Biochemist: The target is a CheY-like response regulator receiver domain protein from Desulfuromonas.

Target sequence: MNKVMITAARPERLKIVSFLLRLAGWEVQSSVSLPEAVNYLKNADVNDNYFDLLVVVNYLSLAESMEERLFESQCLEMCSNLQRPVSILICSNELERSEKKCLAELTREGVDFCQSEKLVGRIEEIHDALNRGLLQATP

Starting minibinder: MSRRERERRRAEIIRAFLAENGIDVDLSGFTAAELARAIRLAFKYAFDADEKELSRLVVRMLRQVREERRR

This is the structural model for those sequences.
């Protein structure tokens, strides 16, 4: 079963997106922050309990300083350093110009982005692609 | 898992979500496509809503999708 880690800024967003992910067929584990999500992913990787996807909701709208944005970018970059890399999907409609620049660099590193209205379709597409072996299902 | 089993599982997930929000609805008369469309429409209109508001919209969209089918 395809396995996803979800982190969101607001608890109600976490619950709703988890519901949508379960509907799409994902086995869901949630986290309350990006650092927590990455720690769970690292623990799972060491124990051969791999995740296929990390979904981050409203990621850049939560960062209140450049230091926080840099730290969050480093957290996401660590996902590419796992034994089995995890695909990353950032869902946000609220982007400033500086956030778009940061996101463009993350996109170059294999991080995907979608607007909230397209989230349901995108998580279904990724799930289907993993089942066909078309997405990064291998290290 | 068979297609029918996946469809049953999705319907049960939706039913449980609605029940947690005080809504008791029979989903057995809806196809998988109808359920998927209703969820997409509800989330599109309520992407910043809470669970209760989303639940009410899901019910509203289910009725709308069913009515479009019968025409």
């Amino acid at each position: 079963m395809n396995k996803v880690m979800i982190t969101a800024a607001r608890p109600e967003r976490l619950k709703i997106v988890s519901f949508l992910l379960r509907l799409a067929g994902w086995e869901v584990q949630s986290s309350v922050s990006l650092p927590e999500a990455v720690n769970y992913l690292k623990n799972a990787d060491v124990n051969d309990n791999y995740f296929d996807l990390l979904v981050v909701v409203n990621y850049l709208s939560l960062a209140e300083s450049m230091e926080e944005r840099l730290f969050e970018s480093q957290c996401l970059e660590m996902c590419s350093n796992l034994q089995r890399p995890v695909s990353i999907l950032i869902c946000s409609n609220e982007l400033e110009r500086s956030e778009k620049k940061c996101l463009a660099e993350l996109t170059r590193e294999g991080v995907d982005f979608c607007q909230s209205e397209k989230l349901v379709g995108r998580i279904e597409e990724i799930h289907d692609a993993l089942n066909r072996g078309l997405l990064q299902a291998t290290p | 898992m068979s297609r029918r089993e996946r469809e049953r599982r999705r319907a049960e997930i939706i039913r449980a979500f609605l029940a947690e929000n005080g809504i008791d609805v029979d989903l057995s008369g809806f196809t998988a496509a109808e359920l998927a469309r209703a969820i997409r429409l509800a989330f599109k209109y309520a992407f910043d809503a809470d669970e209760k508001e989303l639940s009410r919209l899901v019910v509203r969209m289910l009725r709308q999708v069913r009515e479009e089918r019968r025409r």

All structures and binding outcomes here are computed, and none has been tested experimentally.

The first round is I13V. In helix 1, the binder's I13 rests against target F19, R22 and L23. If I dropped this edit from the panel, would I miss a better binder?

Structural biologist: No, drop it; predicted binding declines sharply. Valine is a carbon shorter but reaches the same target residues, so the contacts don't explain the loss.

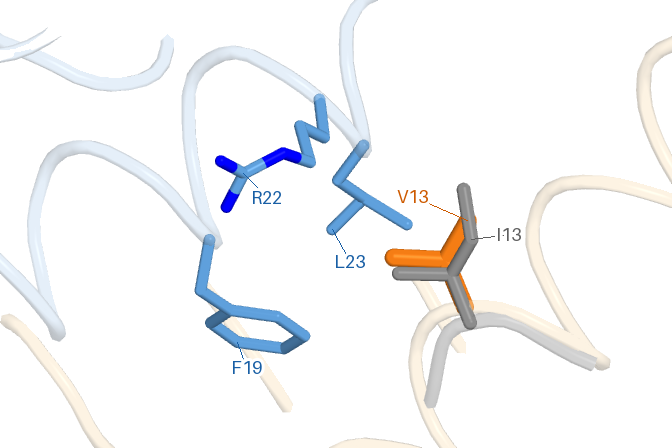
Binder edit I13V beside target F19, R22 and L23, with the old side chain gray, the new one orange and target residues blue. The close-ups each come from a single predicted structure, whose polar contacts are dashed; some don't hold up in repeat predictions, and the text doesn't count them.

Biochemist: In helix 2, binder F43 lies against target I16, L20, L119 and V120. Would you keep the F43Y variant or drop it?

Structural biologist: Keep it; modelled binding improves, and it becomes the template, the design we build on. Tyrosine preserves those hydrophobic contacts while adding a hydroxyl, though binder R10 loses its hydrogen bond to the backbone of target L23. No new contact accounts for the gain.

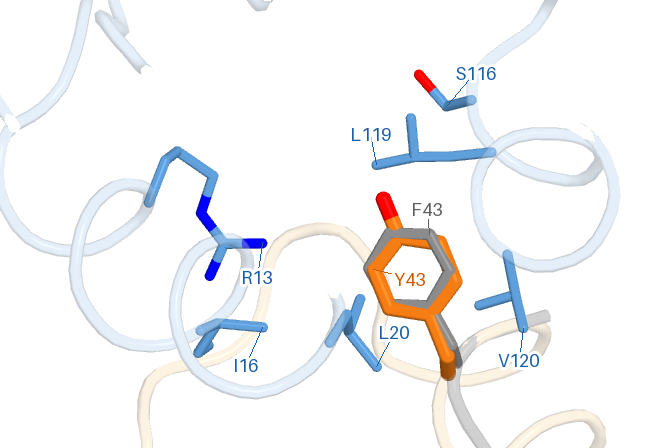
Binder edit F43Y among target I16, L20, S116, L119 and V120.

Biochemist: The binder's loop residue A49 hydrogen-bonds through its backbone to target R13. Should A49G be avoided?

Structural biologist: No, it boosts predicted binding and joins the template. The backbone bond survives, and binder Y43, D50 and L54 now meet target S116, E12 and F19, respectively, although binder E51 stops packing against target K15. Glycine's flexibility may let the loop and its flanking helices settle more comfortably.

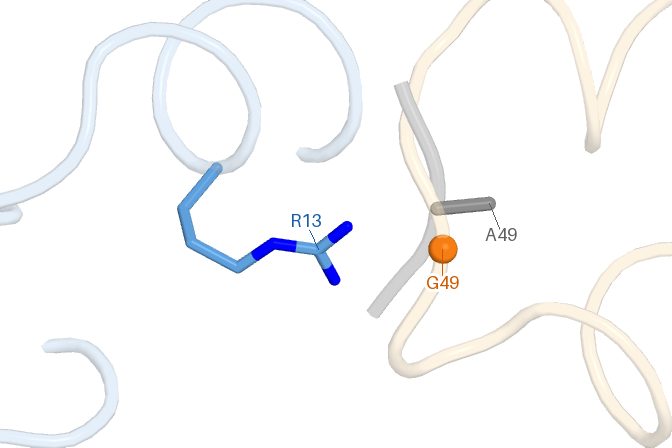
Binder edit A49G beside target R13.

Biochemist: Now I13V is tried on this template, where binder I13 still touches target F19, R22 and L23. Tighter or looser binding?

Structural biologist: Neither, really, by prediction, so the template keeps isoleucine. Valine holds the same partners, while binder Y43 slips off target L119. The same edit was very costly earlier, which suggests that its effect depends on the rest of the binder.

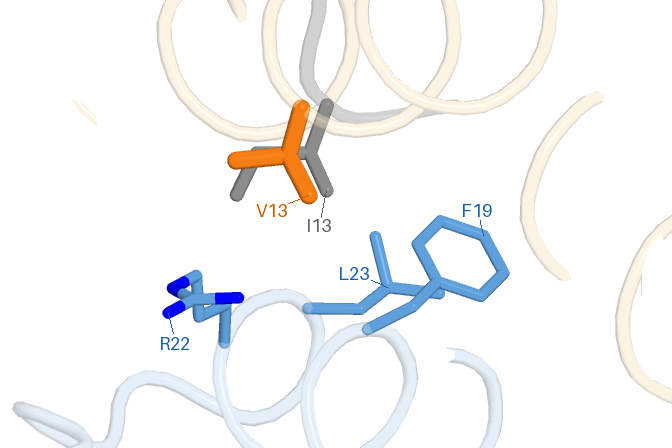
Binder edit I13V on the updated template, with target F19, R22 and L23.

Biochemist: In the loop, binder F47 leans on target S116 and E117, and its backbone hydrogen-bonds to target R13. Does F47G cost us anything in binding?

Structural biologist: Yes, a great deal of predicted binding is lost. Glycine keeps the backbone bond but has no side chain to pack with. Binder Y43 also loses its packing with target S116, binder G49 its bond to target R13, and binder D50 its contact with target E12. The side chain probably braces the whole loop.

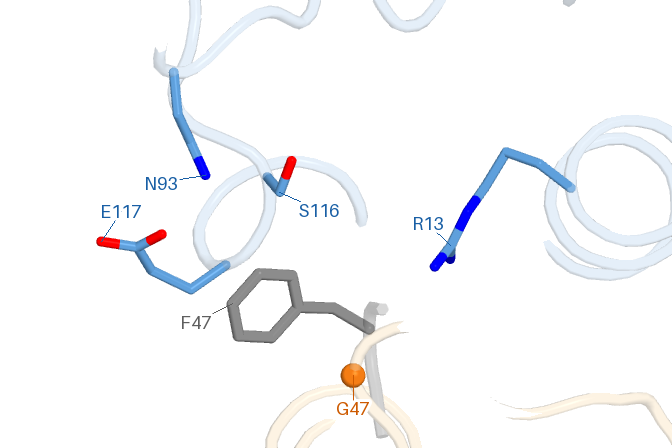
Binder edit F47G near target R13, N93, S116 and E117.

Biochemist: F47D replaces that same ring, which sits on target S116 and E117, with aspartate. In what direction, if any, would it move binding?

Structural biologist: Steeply downward in the prediction. The variant can't be placed reliably on the target, so I have no new contacts to describe. Plausibly, a short, charged side chain packs poorly here and is repelled by target E117.

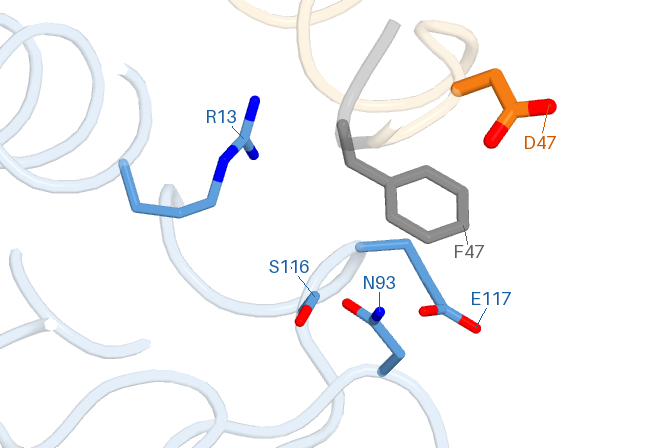
Binder edit F47D, with the variant laid onto the earlier design's pose, near target R13, N93, S116 and E117.

Biochemist: Next is F47I, again replacing the ring that meets target S116 and E117. If I dropped it from the panel, would I miss a better binder?

Structural biologist: Yes, keep it; it is predicted to bind better and becomes the template. Isoleucine retains that packing and the backbone bond to target R13. Binder E51 regains its packing against target K15, while binder Y43 leaves target L119. Taken with glycine and aspartate, this suggests that position 47 needs hydrophobic bulk, but not necessarily a ring.

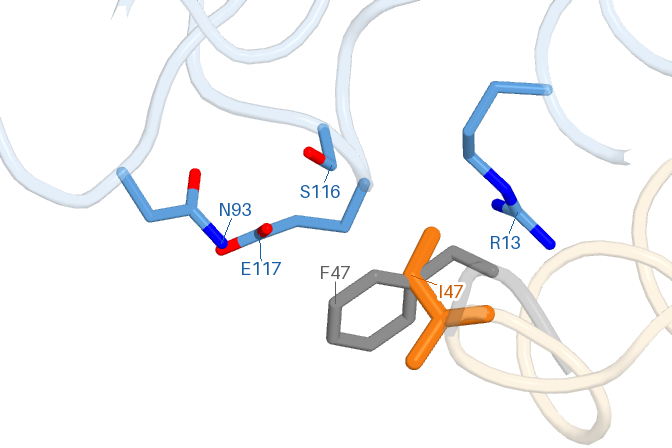
Binder edit F47I near target R13, N93, S116 and E117.

Biochemist: Further along the loop, binder D50 rests on target E12. Would you keep the D50P variant or drop it?

Structural biologist: Drop it; modelled binding suffers. Proline only grazes target E12, R13 and I16. Binder D48 gains a hydrogen bond to target N93, but the salt bridge between binder E51 and target K15 breaks. Proline's constrained backbone may reshape the entry into helix 3.

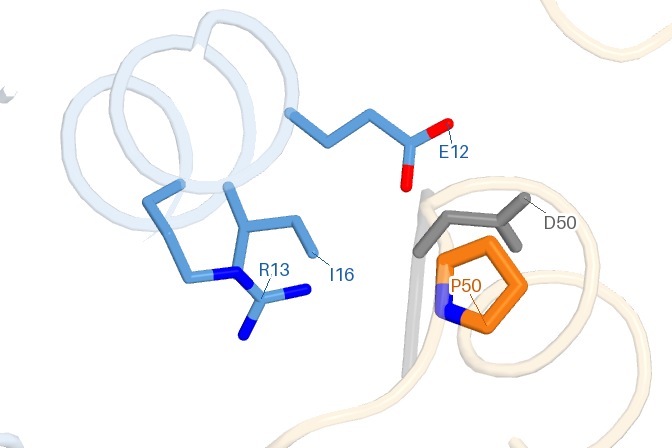
Binder edit D50P beside target E12, R13 and I16.

Biochemist: Binder A46, at the end of helix 2, has no consistent contact with the target. Should A46E be avoided?

Structural biologist: Yes, predicted binding drops heavily. Glutamate forms a salt bridge with target R13, but binder G49 loses its backbone bond to that arginine, and binder Y43 and I47 stop packing against target S116. The new charge may draw the arginine away from the loop, disrupting more than it adds.

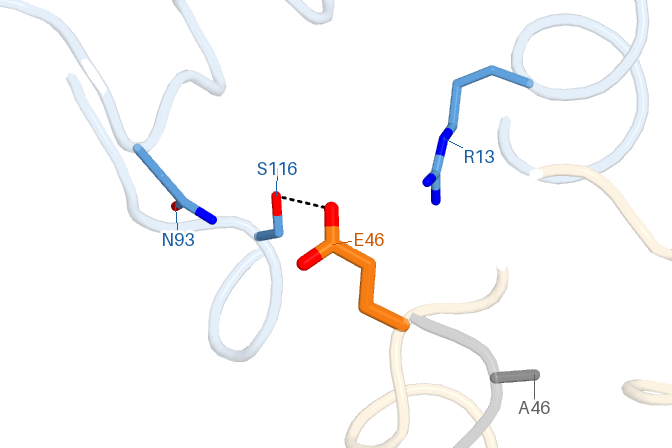
Binder edit A46E near target R13, N93 and S116.

Biochemist: Back in helix 1, binder I13 nestles against target F19, R22 and L23. Tighter or looser binding after I13W?

Structural biologist: Far looser, by prediction, and no trustworthy arrangement of the complex emerges. I would infer that tryptophan's broad, rigid rings don't fit the space that isoleucine occupies against the target helix.

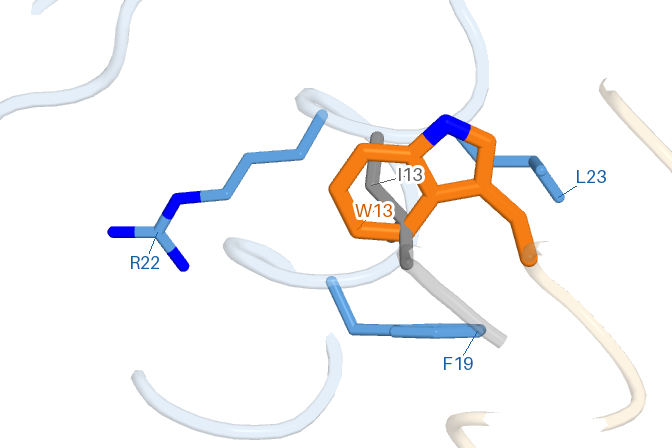
Binder edit I13W beside target F19, R22 and L23.

Biochemist: Binder Y43 now contacts target I16, L20, S116 and V120, and hydrogen-bonds to the backbone of that serine. Does Y43R cost us anything?

Structural biologist: Yes, the computed loss of binding is large. Arginine makes a salt bridge with target E124 but keeps only V120 of the former partners. Binder R10 and R40 also lose their packing against target L23 and V120, respectively. A charge pair apparently can't replace a ring covering this mostly hydrophobic patch.

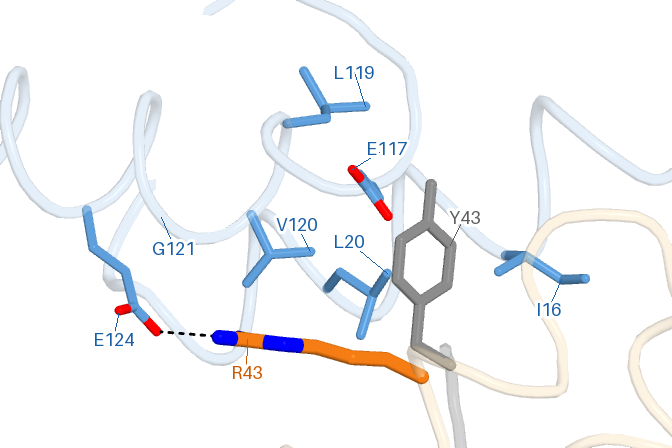
Binder edit Y43R among target I16, L20, L119, V120 and E124.

Biochemist: Binder G49 holds target R13 through a backbone hydrogen bond. In what direction, if any, would G49M move binding?

Structural biologist: Downward, and by a lot, in the model. The bond persists, but distant packing goes: binder R10 against target L23, and binder I14 and I39 against target F19. Since glycine also outperforms alanine, a side chain here may restrict the loop and alter how the helices sit.

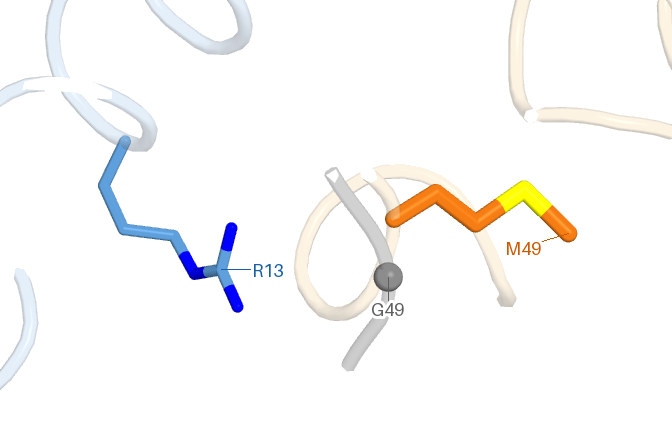
Binder edit G49M beside target R13.

Biochemist: In helix 3, binder E51 lies along target K15 and forms a salt bridge with it. If I dropped E51W from the panel, would I miss a better binder?

Structural biologist: No, drop it; binding is expected to decline. Tryptophan spreads over target K15, I16 and F19, and its backbone hydrogen-bonds to target E12. However, the salt bridge is gone, and binder I14 loses target F19. The added surface seems not to repay those losses.

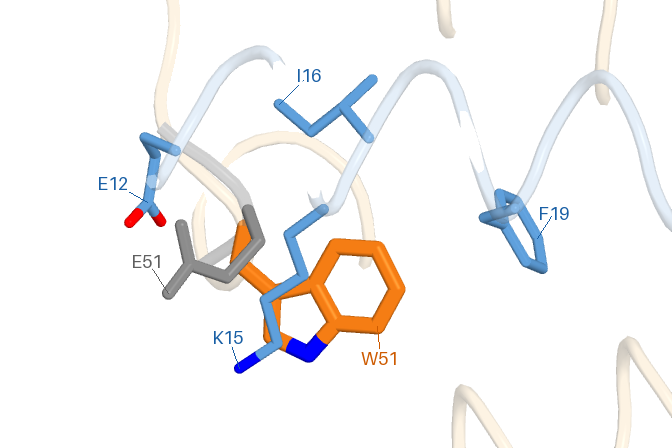
Binder edit E51W among target E12, K15, I16 and F19.

Biochemist: E51D shortens that same glutamate, the partner of target K15, while retaining its charge. Would you keep the variant or drop it?

Structural biologist: Drop it; predicted binding suffers badly. Aspartate switches partners, touching target E12 and pairing with target R13. Binder F17 picks up target K15, but hydrogen bonds vanish between binder R10, Y43 and G49 and target L23, S116 and R13, respectively. Position 51 probably needs glutamate's reach as well as its charge.

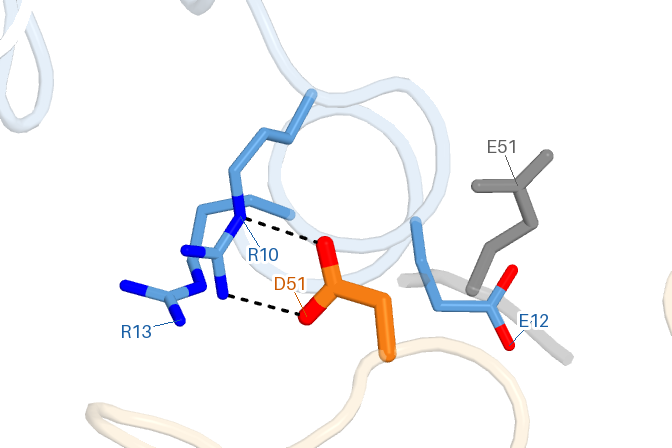
Binder edit E51D, with the old binder laid onto the new pose, near target R10, E12 and R13.

Biochemist: In helix 2, binder I39 presses against target F19 and L23. Should I39L be avoided?

Structural biologist: Yes, modelled binding drops steeply. Leucine touches the same residues, yet binder Y43 and D50 lose their packing against target S116 and E12, and binder G49 loses its bond to target R13. Moving the side chain's branch point may shift helix 2 and the loop beyond it.

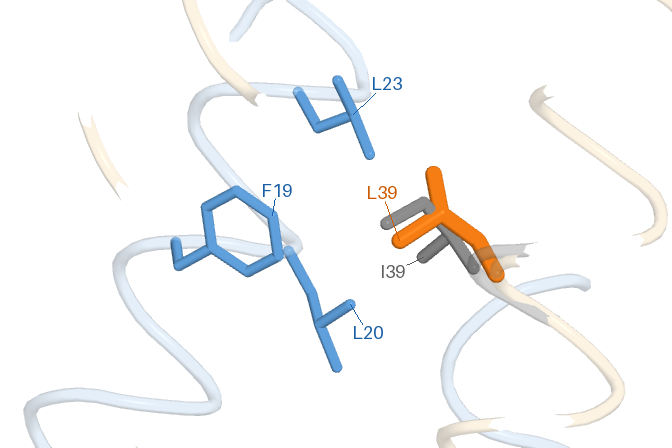
Binder edit I39L beside target F19, L20 and L23.

Biochemist: The binder's loop residue D48 just brushes target R13. Tighter or looser binding after D48S?

Structural biologist: Much looser, the prediction says. Serine finds no lasting target contact. Binder Y43 gains a hydrogen bond to target S116, but binder I47 loses both its packing there and its backbone bond to target R13, and binder R40 leaves target V120. Aspartate may help shape the loop, or offer a favorable charge near the target's R13.

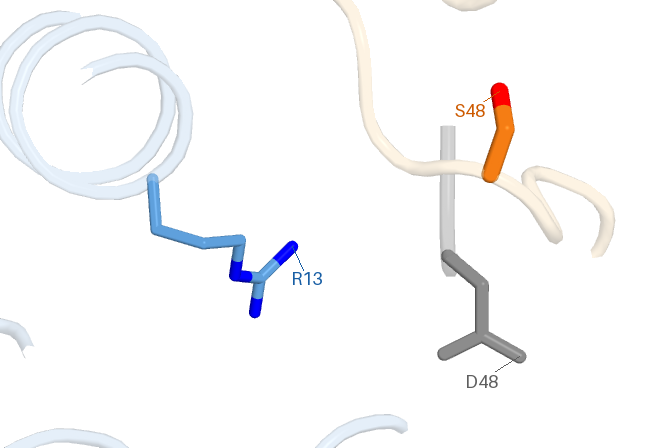
Binder edit D48S beside target R13.

Biochemist: I13F puts phenylalanine where the binder's isoleucine meets target F19, R22 and L23. Does that cost us anything?

Structural biologist: Yes, predicted binding falls a long way, and the model can't settle on a dependable placement. As with tryptophan, the likely trouble is an aromatic ring too bulky for the site, even though it is hydrophobic.

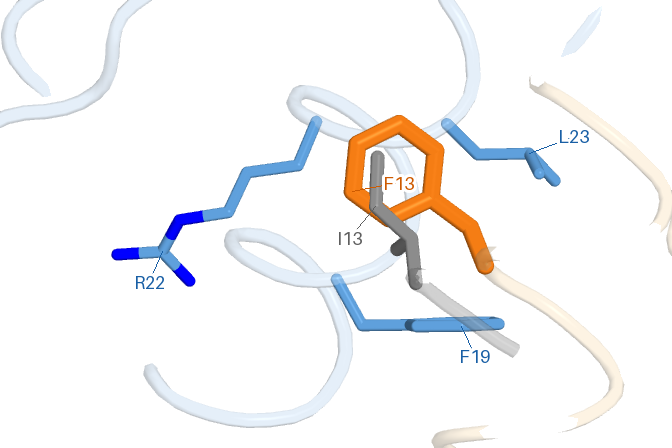
Binder edit I13F beside target F19, R22 and L23.

Biochemist: Also in helix 1, binder F17 sits against target F19. In what direction, if any, would F17Y move binding?

Structural biologist: Downward, by prediction. Tyrosine still meets target F19, and binder Y43 regains target L119. Binder E51 takes over the contact with target E12 from binder D50 and loses its salt bridge to target K15. Accommodating the hydroxyl may disturb that neighboring charge pair.

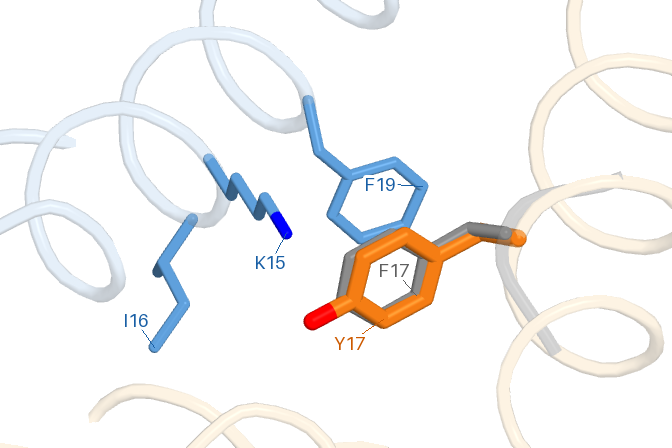
Binder edit F17Y near target K15, I16 and F19.

Biochemist: Which design stands best overall?

Structural biologist: The template carrying F43Y, A49G and F47I. It is predicted to bind far better than the starting design, and its interface is modelled with confidence.

Final sequence: MSRRERERRRAEIIRAFLAENGIDVDLSGFTAAELARAIRLAYKYAIDGDEKELSRLVVRMLRQVREERRR

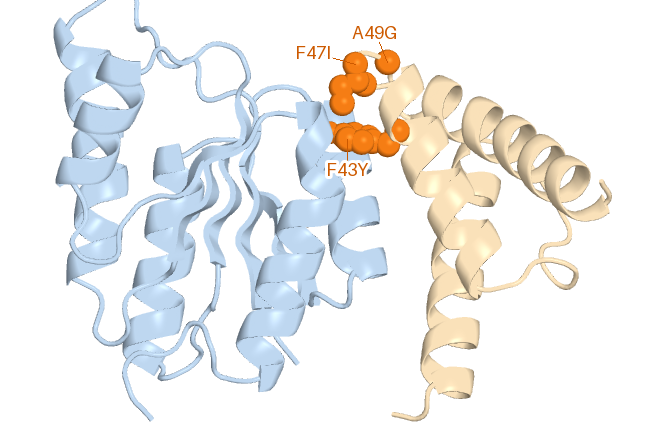
The whole final complex, with the target pale blue, the binder pale orange and the side chains that differ from the start as orange spheres.

Biochemist: So what does this target want from a binder?

Structural biologist: The predictions favor closely fitted hydrophobic packing around target F19 and L23, supplied by binder I13, I14, F17 and I39, with binder R10 bonding to the backbone of target L23. Binder L54 spans target I16 and F19. At binder position 43 they favor an aromatic ring, with tyrosine the best tried, covering target I16, L20 and V120 and bonding to the backbone of target S116.

In the binder's loop, they favor isoleucine at 47 and glycine at 49, whose backbones hold target R13, with aspartates retained at 48 and 50. Just beyond, glutamate at 51 has the length and charge to pair with target K15.

They argue against giving the binder aromatics at 13, tyrosine at 17, arginine at 43, glutamate at 46, glycine or aspartate at 47, methionine at 49, proline at 50 or tryptophan at 51. Even modest edits such as I39L, D48S and E51D carry large predicted costs, and I13V is neutral at best. Throughout these models, a new salt bridge is a poor trade when it comes with the loss of hydrophobic packing or of the loop's full hold on target R13.